The target is a CarboxypepD_reg-like domain-containing protein from Bacteroidota, possibly a single domain of it. Its binding site spans strands and loops that mix charged, polar and hydrophobic side chains.

Target sequence: MWEISMDIIDLSKKSISGKIFNSKTKEPLINAKLTLSVEQNGSTKKIALISNENGIYQAELNGKLKKIEVEYIAYRNLKIDVEKL

Starting antibody Fv, numbered sequentially along each chain: VH: DVQLQESGPSLVKPSQTLSLTCSVTGDSISRFSWSWIRKFPGNRLEYMGYVNILGQTYYNPSLKSRISITRDTSKNQYYLDLNSVTTEDTATYYCANGSLSYWGQGTLVTVSA VL: DIVLTQSPATLSVTPGNSVSLSCRASQSVLSELHWYQQKSHESPRLLIKYATTLDSGIPSRFSGSGSGTDFTLSINSVETEDFGMYFCQQVRKLPTTFGGGTKLEIK

Predicted complex (target, then binder):
Amino acid sequence: MWEISMDIIDLSKKSISGKIFNSKTKEPLINAKLTLSVEQNGSTKKIALISNENGIYQAELNGKLKKIEVEYIAYRNLKIDVEKL
Amino acid sequence: DVQLQESGPSLVKPSQTLSLTCSVTGDSISRFSWSWIRKFPGNRLEYMGYVNILGQTYYNPSLKSRISITRDTSKNQYYLDLNSVTTEDTATYYCANGSLSYWGQGTLVTVSA
Amino acid sequence: DIVLTQSPATLSVTPGNSVSLSCRASQSVLSELHWYQQKSHESPRLLIKYATTLDSGIPSRFSGSGSGTDFTLSINSVETEDFGMYFCQQVRKLPTTFGGGTKLEIK
Repeated sequence: MWEISMDIIDLSKKSISGKIFNSKTKEPLINAKLTLSVEQNGSTKKIALISNENGIYQAELNGKLKKIEVEYIAYRNLKIDVEKL
Repeated sequence: DVQLQESGPSLVKPSQTLSLTCSVTGDSISRFSWSWIRKFPGNRLEYMGYVNILGQTYYNPSLKSRISITRDTSKNQYYLDLNSVTTEDTATYYCANGSLSYWGQGTLVTVSA
Repeated sequence: DIVLTQSPATLSVTPGNSVSLSCRASQSVLSELHWYQQKSHESPRLLIKYATTLDSGIPSRFSGSGSGTDFTLSINSVETEDFGMYFCQQVRKLPTTFGGGTKLEIK
């Protein structure tokens, strides 16, 4: 079972971007599924996206990012609690 | 082998919308991400954006929400719309796959009154 | 945005000689840098991925090196078909950006 690593390159109240890659080989993970949990006006919304051919992900945020979940076939899922960073 | 071909007008007037089509052969567009890139006079390349396999888009912030990339999987085509053009949008426009390993031939679009 | 500065702007060379083209990034891109060739009236052609990996079908006289902010494309024994423009591209951060190019021309 391989492990997922991620970089958060830019994070603001308006957006997030970064890279998804294999923890050992450092190769980019293409079309990795990300689920972002964003708090807006007291409720939580989920935003789904995928990484591109260079492992880059990007999303616009309309609220406070709480959690990032990353999935890739044959890999152990990655869960990040953004408040504990 | 994947092949890409741009099509559309070569002359567009200022304030109009520049609309281009990329026709893809050799594979289904639904299986990959697809990009638009432009090359200005003077050899400056600018990455414009992509559409991914889920139909989600990324746009270069330099285009200030003037850009729209869409696709029609039944026609195996994807599209560029660039609104409110000026002479500074004069460039050769390329379609390409997401990794930029396959490129179309490019089409010169001139924006002139 | 990450700015890529290529030098020299123009490089004149006699076929058979070797050359090196420079690409410098305004911040570290690790090894996440690609190189392209564009000949007159053609679309760009991917040469090198991730600083050092030759794309399929690219002649071995091309090589890439560097990491962080300083990158080099080398052409050992330049051939007449090598003349044209060369661009670097960083793929660390969106928007992905390109250098201003180096023109390789016959001396």

All structures and effects here are computed, and none has been checked by experiment. Each design is compared with the working design, the best so far. Residues labelled heavy or light belong to the antibody.

## Design 1

What follows from changing heavy Tyr58 to Phe and light Leu94 to Ala?

Result: Computed binding goes down. The original residues rest against target Gln58 and Ile56, respectively. With a hydroxyl removed and the leucine shortened, no reliable pose emerges, and either change could be responsible. Neither is kept.

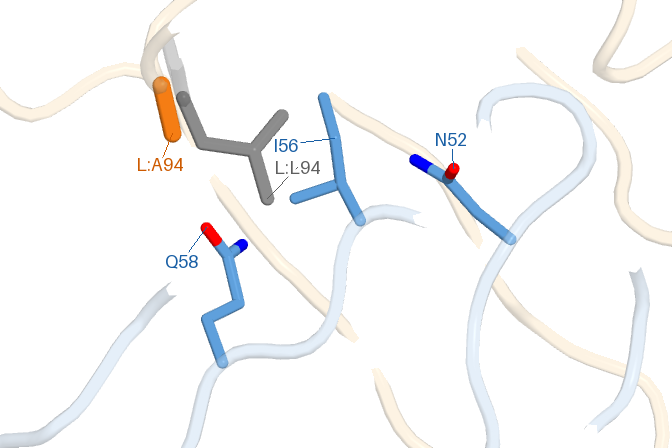
Light Leu94 to Ala near target Asn52, Ile56 and Gln58, with the old side chain gray, the new orange and the target blue. In every panel, a dashed line is a polar contact in that particular model; only those that persist from model to model count as bonds in the text.

## Design 2

How does heavy Ser33 to Tyr fare?

Result: The predicted effect is negative. This CDR-H1 serine hydrogen-bonds to target Glu53, including through its backbone. A bulky ring may disturb that arrangement, though the variant's placement is uncertain. Serine stays.

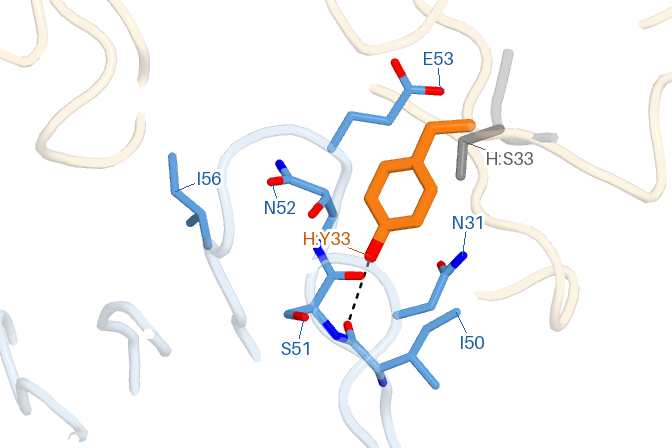
Heavy Ser33 to Tyr beside target Ile50, Ser51, Asn52 and Glu53.

## Design 3

What about heavy Ile53 to Gln with light Thr53 to Arg?

Result: Computed binding goes up. In CDR-H2, isoleucine simply lies against target Asn31 and Ile50, while glutamine keeps the Ile50 contact and hydrogen-bonds to Asn31. In CDR-L2, arginine forms a salt bridge with target Glu27 where threonine had no steady partner. Heavy Tyr50 loosens from target Asn52. Either new bond could explain the gain, and both changes enter the working design.

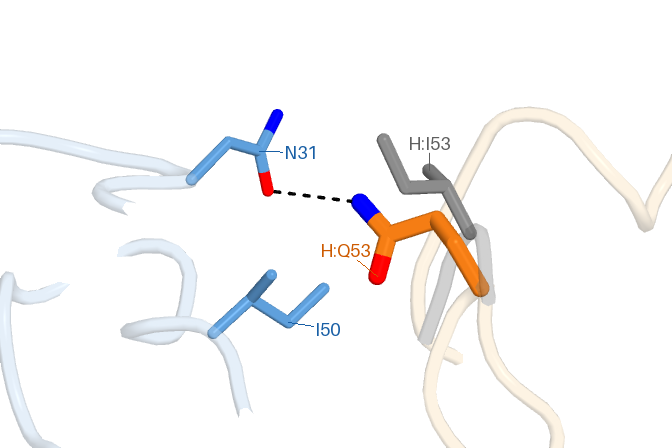
Heavy Ile53 to Gln beside target Asn31 and Ile50.

## Design 4

What happens with heavy Tyr50 to Val and heavy Ser99 to Gly?

Result: Computed binding goes down sharply, with no dependable pose. Tyr50 only grazes target Asn52 and Gln58, while Ser99 in CDR-H3 meets target Glu53. Shrinking both may remove support for the binding loops. The pair is dropped.

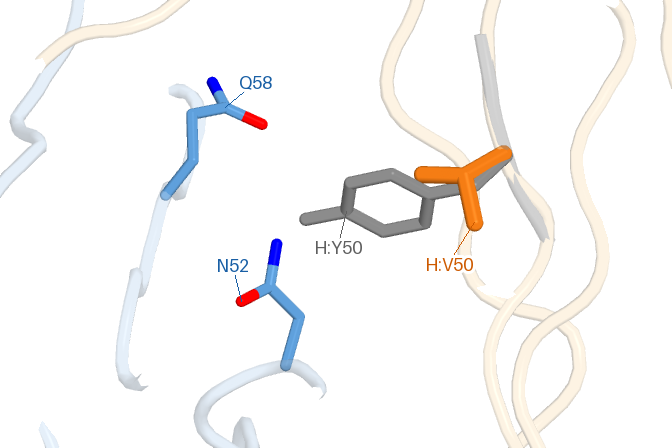
Heavy Tyr50 to Val, overlaid on the earlier pose, near target Asn52 and Gln58.

## Design 5

How do heavy Gln56 to Asn and light Glu32 to Gln compare?

Result: The predicted effect is strongly negative. Gln56 hydrogen-bonds to the backbone of target Ala48 and touches Leu49, while Glu32 in CDR-L1 forms a salt bridge with target Lys19. Lost reach or lost charge could matter, but the pose is too uncertain to tell. Both changes are discarded.

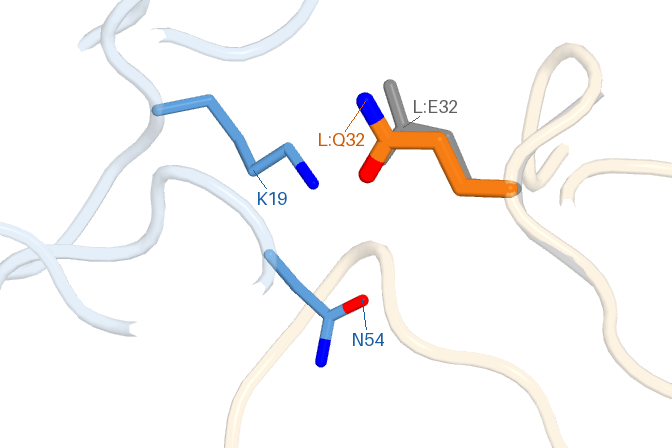
Light Glu32 to Gln, overlaid on the earlier pose, near target Lys19 and Asn54.

## Design 6

What comes of heavy Gln53 to Tyr with light Glu32 to Met?

Result: Computed binding goes far down, and no clear pose remains. The changes remove the amide that bonds to target Asn31 and, again, the charge that pairs with target Lys19. Their separate costs are unknown, and neither is kept.

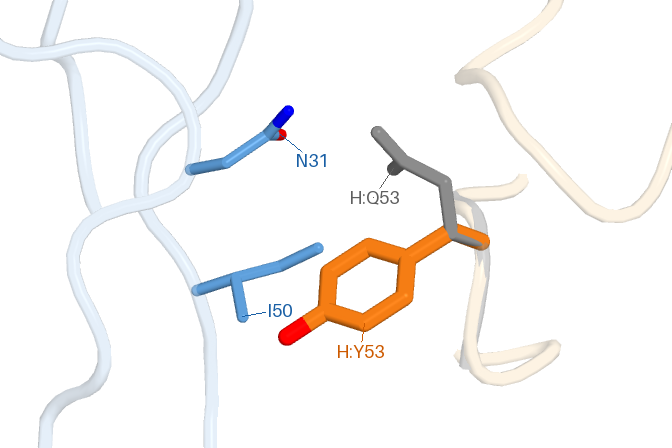
Heavy Gln53 to Tyr, overlaid on the earlier pose, near target Asn31 and Ile50.

## Design 7

What does light Arg92 to Tyr do?

Result: Computed binding is about level. This CDR-L3 arginine forms a salt bridge with target Asp7 and leans on Ile9. Tyrosine gives up the bridge but lies against both Ile9 and Lys19, which may compensate. Arginine stays.

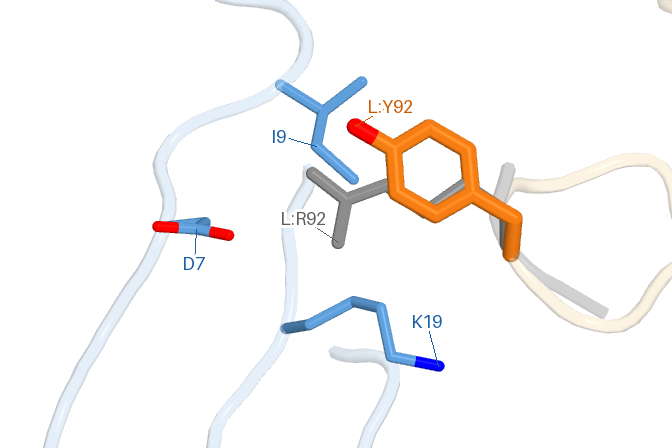
Light Arg92 to Tyr beside target Asp7, Ile9 and Lys19.

## Design 8

What is the effect of heavy Phe32 to Lys?

Result: The predicted effect is positive. Phenylalanine in CDR-H1 only brushes target Glu53, and lysine has no steady target partner, so contacts do not explain the gain. Lysine joins the working design.

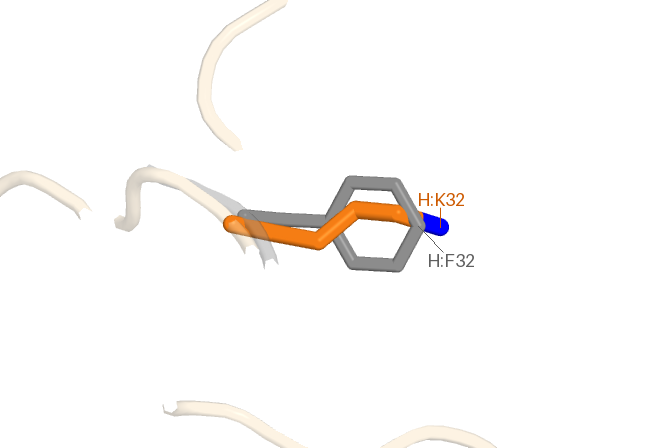
Heavy Phe32 to Lys, with no target residue close enough to draw.

## Design 9

How does light Arg53 to Phe turn out?

Result: Computed binding goes down. The salt bridge to target Glu27 disappears and the uncharged ring finds no lasting contact, suggesting that the charge pair contributes. Arginine is retained.

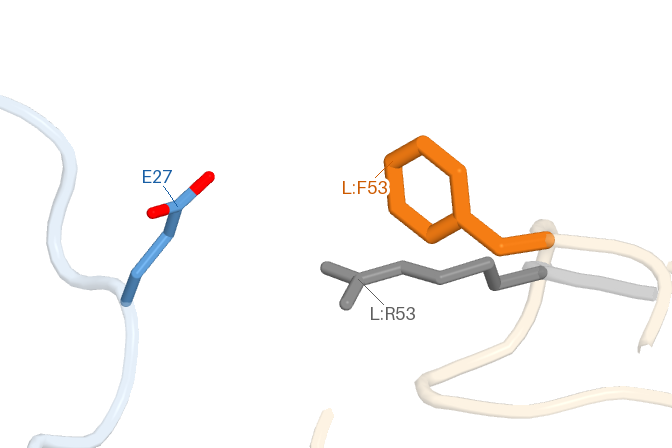
Light Arg53 to Phe near target Glu27.

## Design 10

What about heavy Asn52 to Gly with heavy Gly98 to Asn?

Result: A large negative effect is predicted, without a trustworthy pose. Heavy Asn52 rests on target Ile50, and Gly98 just reaches target Glu53. The changes might loosen CDR-H2 or crowd CDR-H3. Both are dropped.

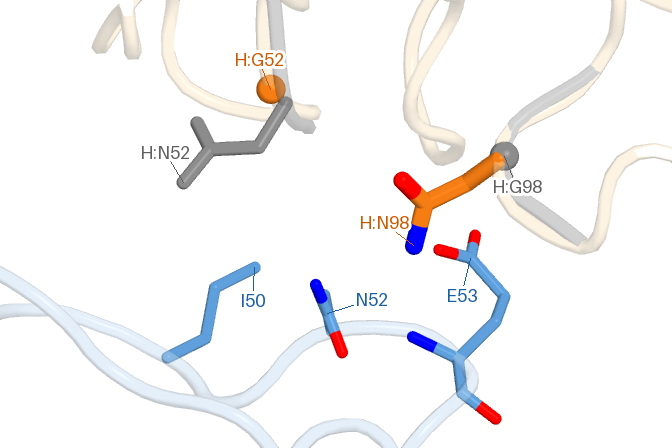
Heavy Asn52 to Gly and Gly98 to Asn, overlaid on the earlier pose, near target Ile50, Asn52 and Glu53.

## Design 11

What happens when light Tyr50 to Ser accompanies light Arg92 to Tyr?

Result: Computed binding goes down steeply. Tyr50 lies against target Pro28 and hydrogen-bonds to Asn54, and serine keeps neither contact. Tyr92 loses arginine's Asp7 and Ile9 contacts, only skimming target Lys19 and Ile56. The pose shifts, separating heavy Gln56 from target Leu49 and light Leu94 from target Gln58. Since Tyr92 alone was neutral earlier, losing Tyr50 is the likelier cause. Neither change is kept.

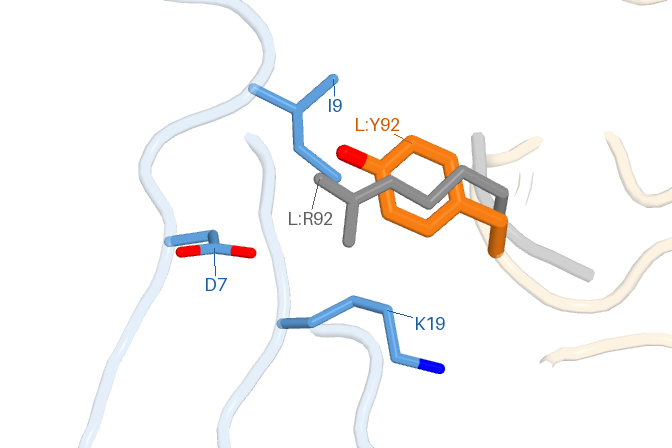
Light Arg92 to Tyr near target Asp7, Ile9 and Lys19.

## Design 12

How does heavy Ser33 to Tyr fare with light Pro95 to Phe?

Result: Computed binding goes up. Ser33 by now hardly reaches target Glu53, whereas tyrosine hydrogen-bonds to the backbone of target Ile50 and covers Ser51 and Asn52. Light position 95 has no steady target contact before or after. Heavy Leu54 gains target Ala48 and light Leu94 gains target Ser17, while heavy Asn52, Gln56 and Tyr58 each lose some packing. Tyr33 alone was unfavorable in Design 2, so its fit may depend on Phe95 or the intervening changes. Both are carried forward.

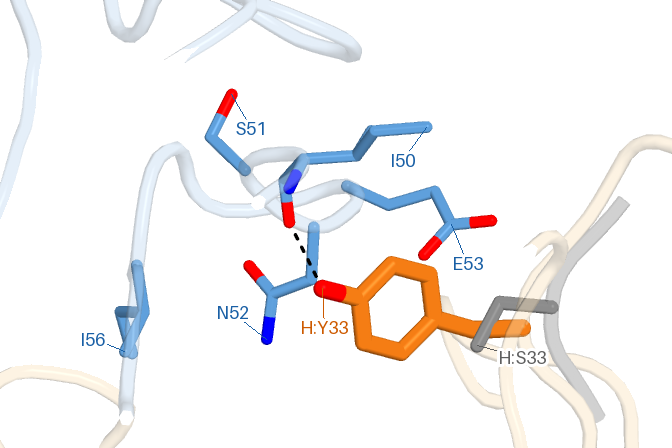
Heavy Ser33 to Tyr beside target Ile50, Ser51, Asn52 and Glu53.

## Design 13

What does light Leu94 to Ala do alone?

Result: The predicted effect is positive. Leucine touches target Ser17, Ile56 and Gln58, and alanine keeps only Gln58. Heavy Tyr58 regains target Gln58, while light Val91 loses its backbone hydrogen bond to target Lys19. The smaller residue may let the surfaces settle together. Design 1's loss could therefore reflect heavy Phe58 or the different surroundings. Alanine is adopted.

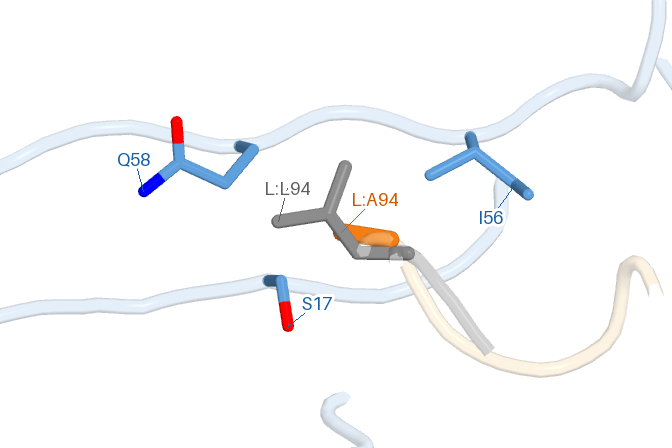
Light Leu94 to Ala near target Ser17, Ile56 and Gln58.

## Design 14

What follows from light Arg92 to Leu?

Result: Computed binding goes down. Leucine keeps target Ile9 but cannot form the Asp7 salt bridge, and added packing between light Lys93 and target Asp10 apparently falls short of compensating. Arginine remains.

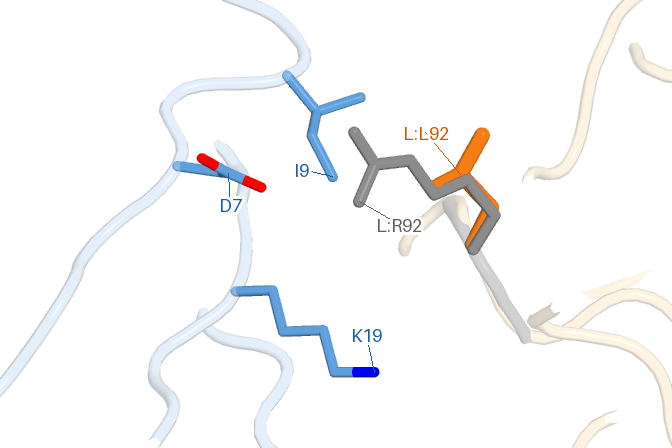
Light Arg92 to Leu near target Asp7, Ile9 and Lys19.

## Design 15

And light Arg92 to Thr?

Result: The predicted effect is strongly negative. Threonine loses the Asp7 bridge and only grazes target Ile9 and Ile56, while light Glu32 loses its packing against target Lys19. This position seems to need enough size to reach Ile9 and a second partner, as arginine and tyrosine can. The change is rejected.

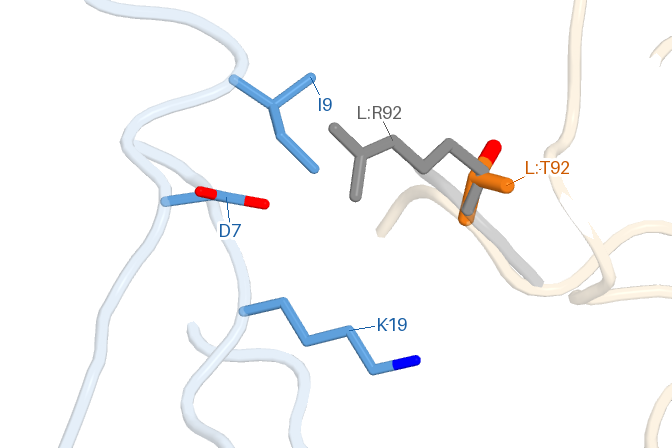
Light Arg92 to Thr near target Asp7, Ile9 and Lys19.

## Design 16

What comes of heavy Gln53 to Phe with light Val91 to Phe?

Result: Computed binding goes down markedly, leaving no reliable pose. Phenylalanine cannot reproduce glutamine's hydrogen bond to target Asn31, and a ring may crowd the spot where Val91 meets target Asn54. Either could be responsible, and neither is kept.

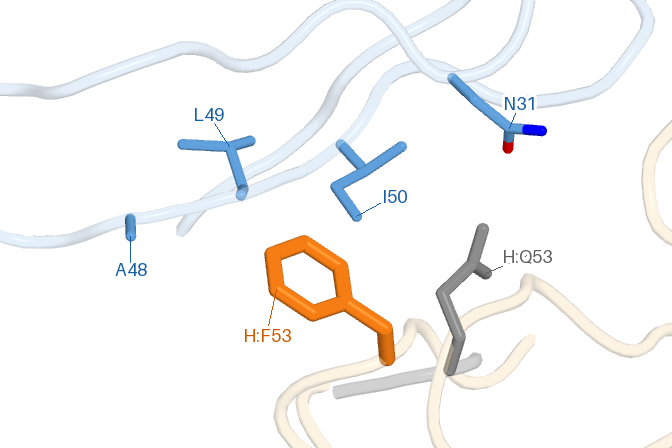
Heavy Gln53 to Phe, overlaid on the earlier pose, near target Asn31, Ala48, Leu49 and Ile50.

## The overall picture

Design 13 is the best, with a confidently modelled interface and predicted binding far above the start. It carries heavy Lys32, Tyr33 and Gln53, and light Arg53, Ala94 and Phe95.

Final sequence: VH: DVQLQESGPSLVKPSQTLSLTCSVTGDSISRKYWSWIRKFPGNRLEYMGYVNQLGQTYYNPSLKSRISITRDTSKNQYYLDLNSVTTEDTATYYCANGSLSYWGQGTLVTVSA VL: DIVLTQSPATLSVTPGNSVSLSCRASQSVLSELHWYQQKSHESPRLLIKYATRLDSGIPSRFSGSGSGTDFTLSINSVETEDFGMYFCQQVRKAFTTFGGGTKLEIK

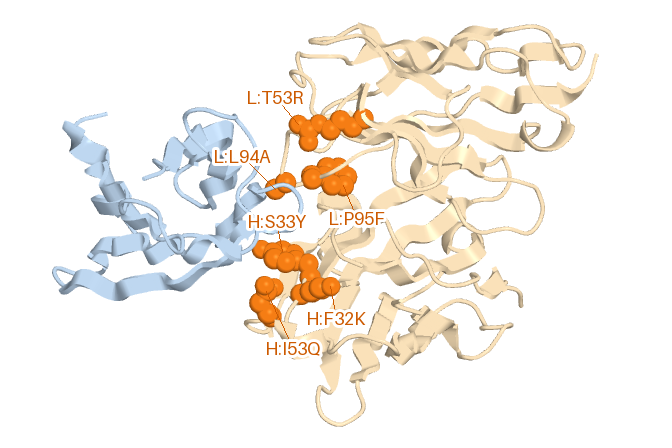
The final complex, with the target pale blue, the binder pale orange and the changed side chains as orange spheres.

The predictions favor a heavy chain that grips the target's Ala48 to Asn52 strand, with hydrophobic packing from Leu54 and backbone hydrogen bonds from Gln56 and, in these surroundings, Tyr33. Heavy Gln53 supplies an amide for target Asn31.

They also favor complementary charges: light Arg53, Arg92, Lys93 and Glu32 pair with target Glu27, Asp7, Asp10 and Lys19, respectively, and heavy Lys64 pairs with target Glu60. Light Tyr50 and His34 hydrogen-bond to target Asn54, and a small residue suits light position 94, beside heavy Tyr58 at target Gln58.

The clearest changes to avoid are leucine or threonine at light 92 and phenylalanine at light 53. Shrinking either chain's Tyr50, neutralizing light Glu32 or placing a ring at heavy 53 also looks unfavorable, though that evidence comes only from paired changes.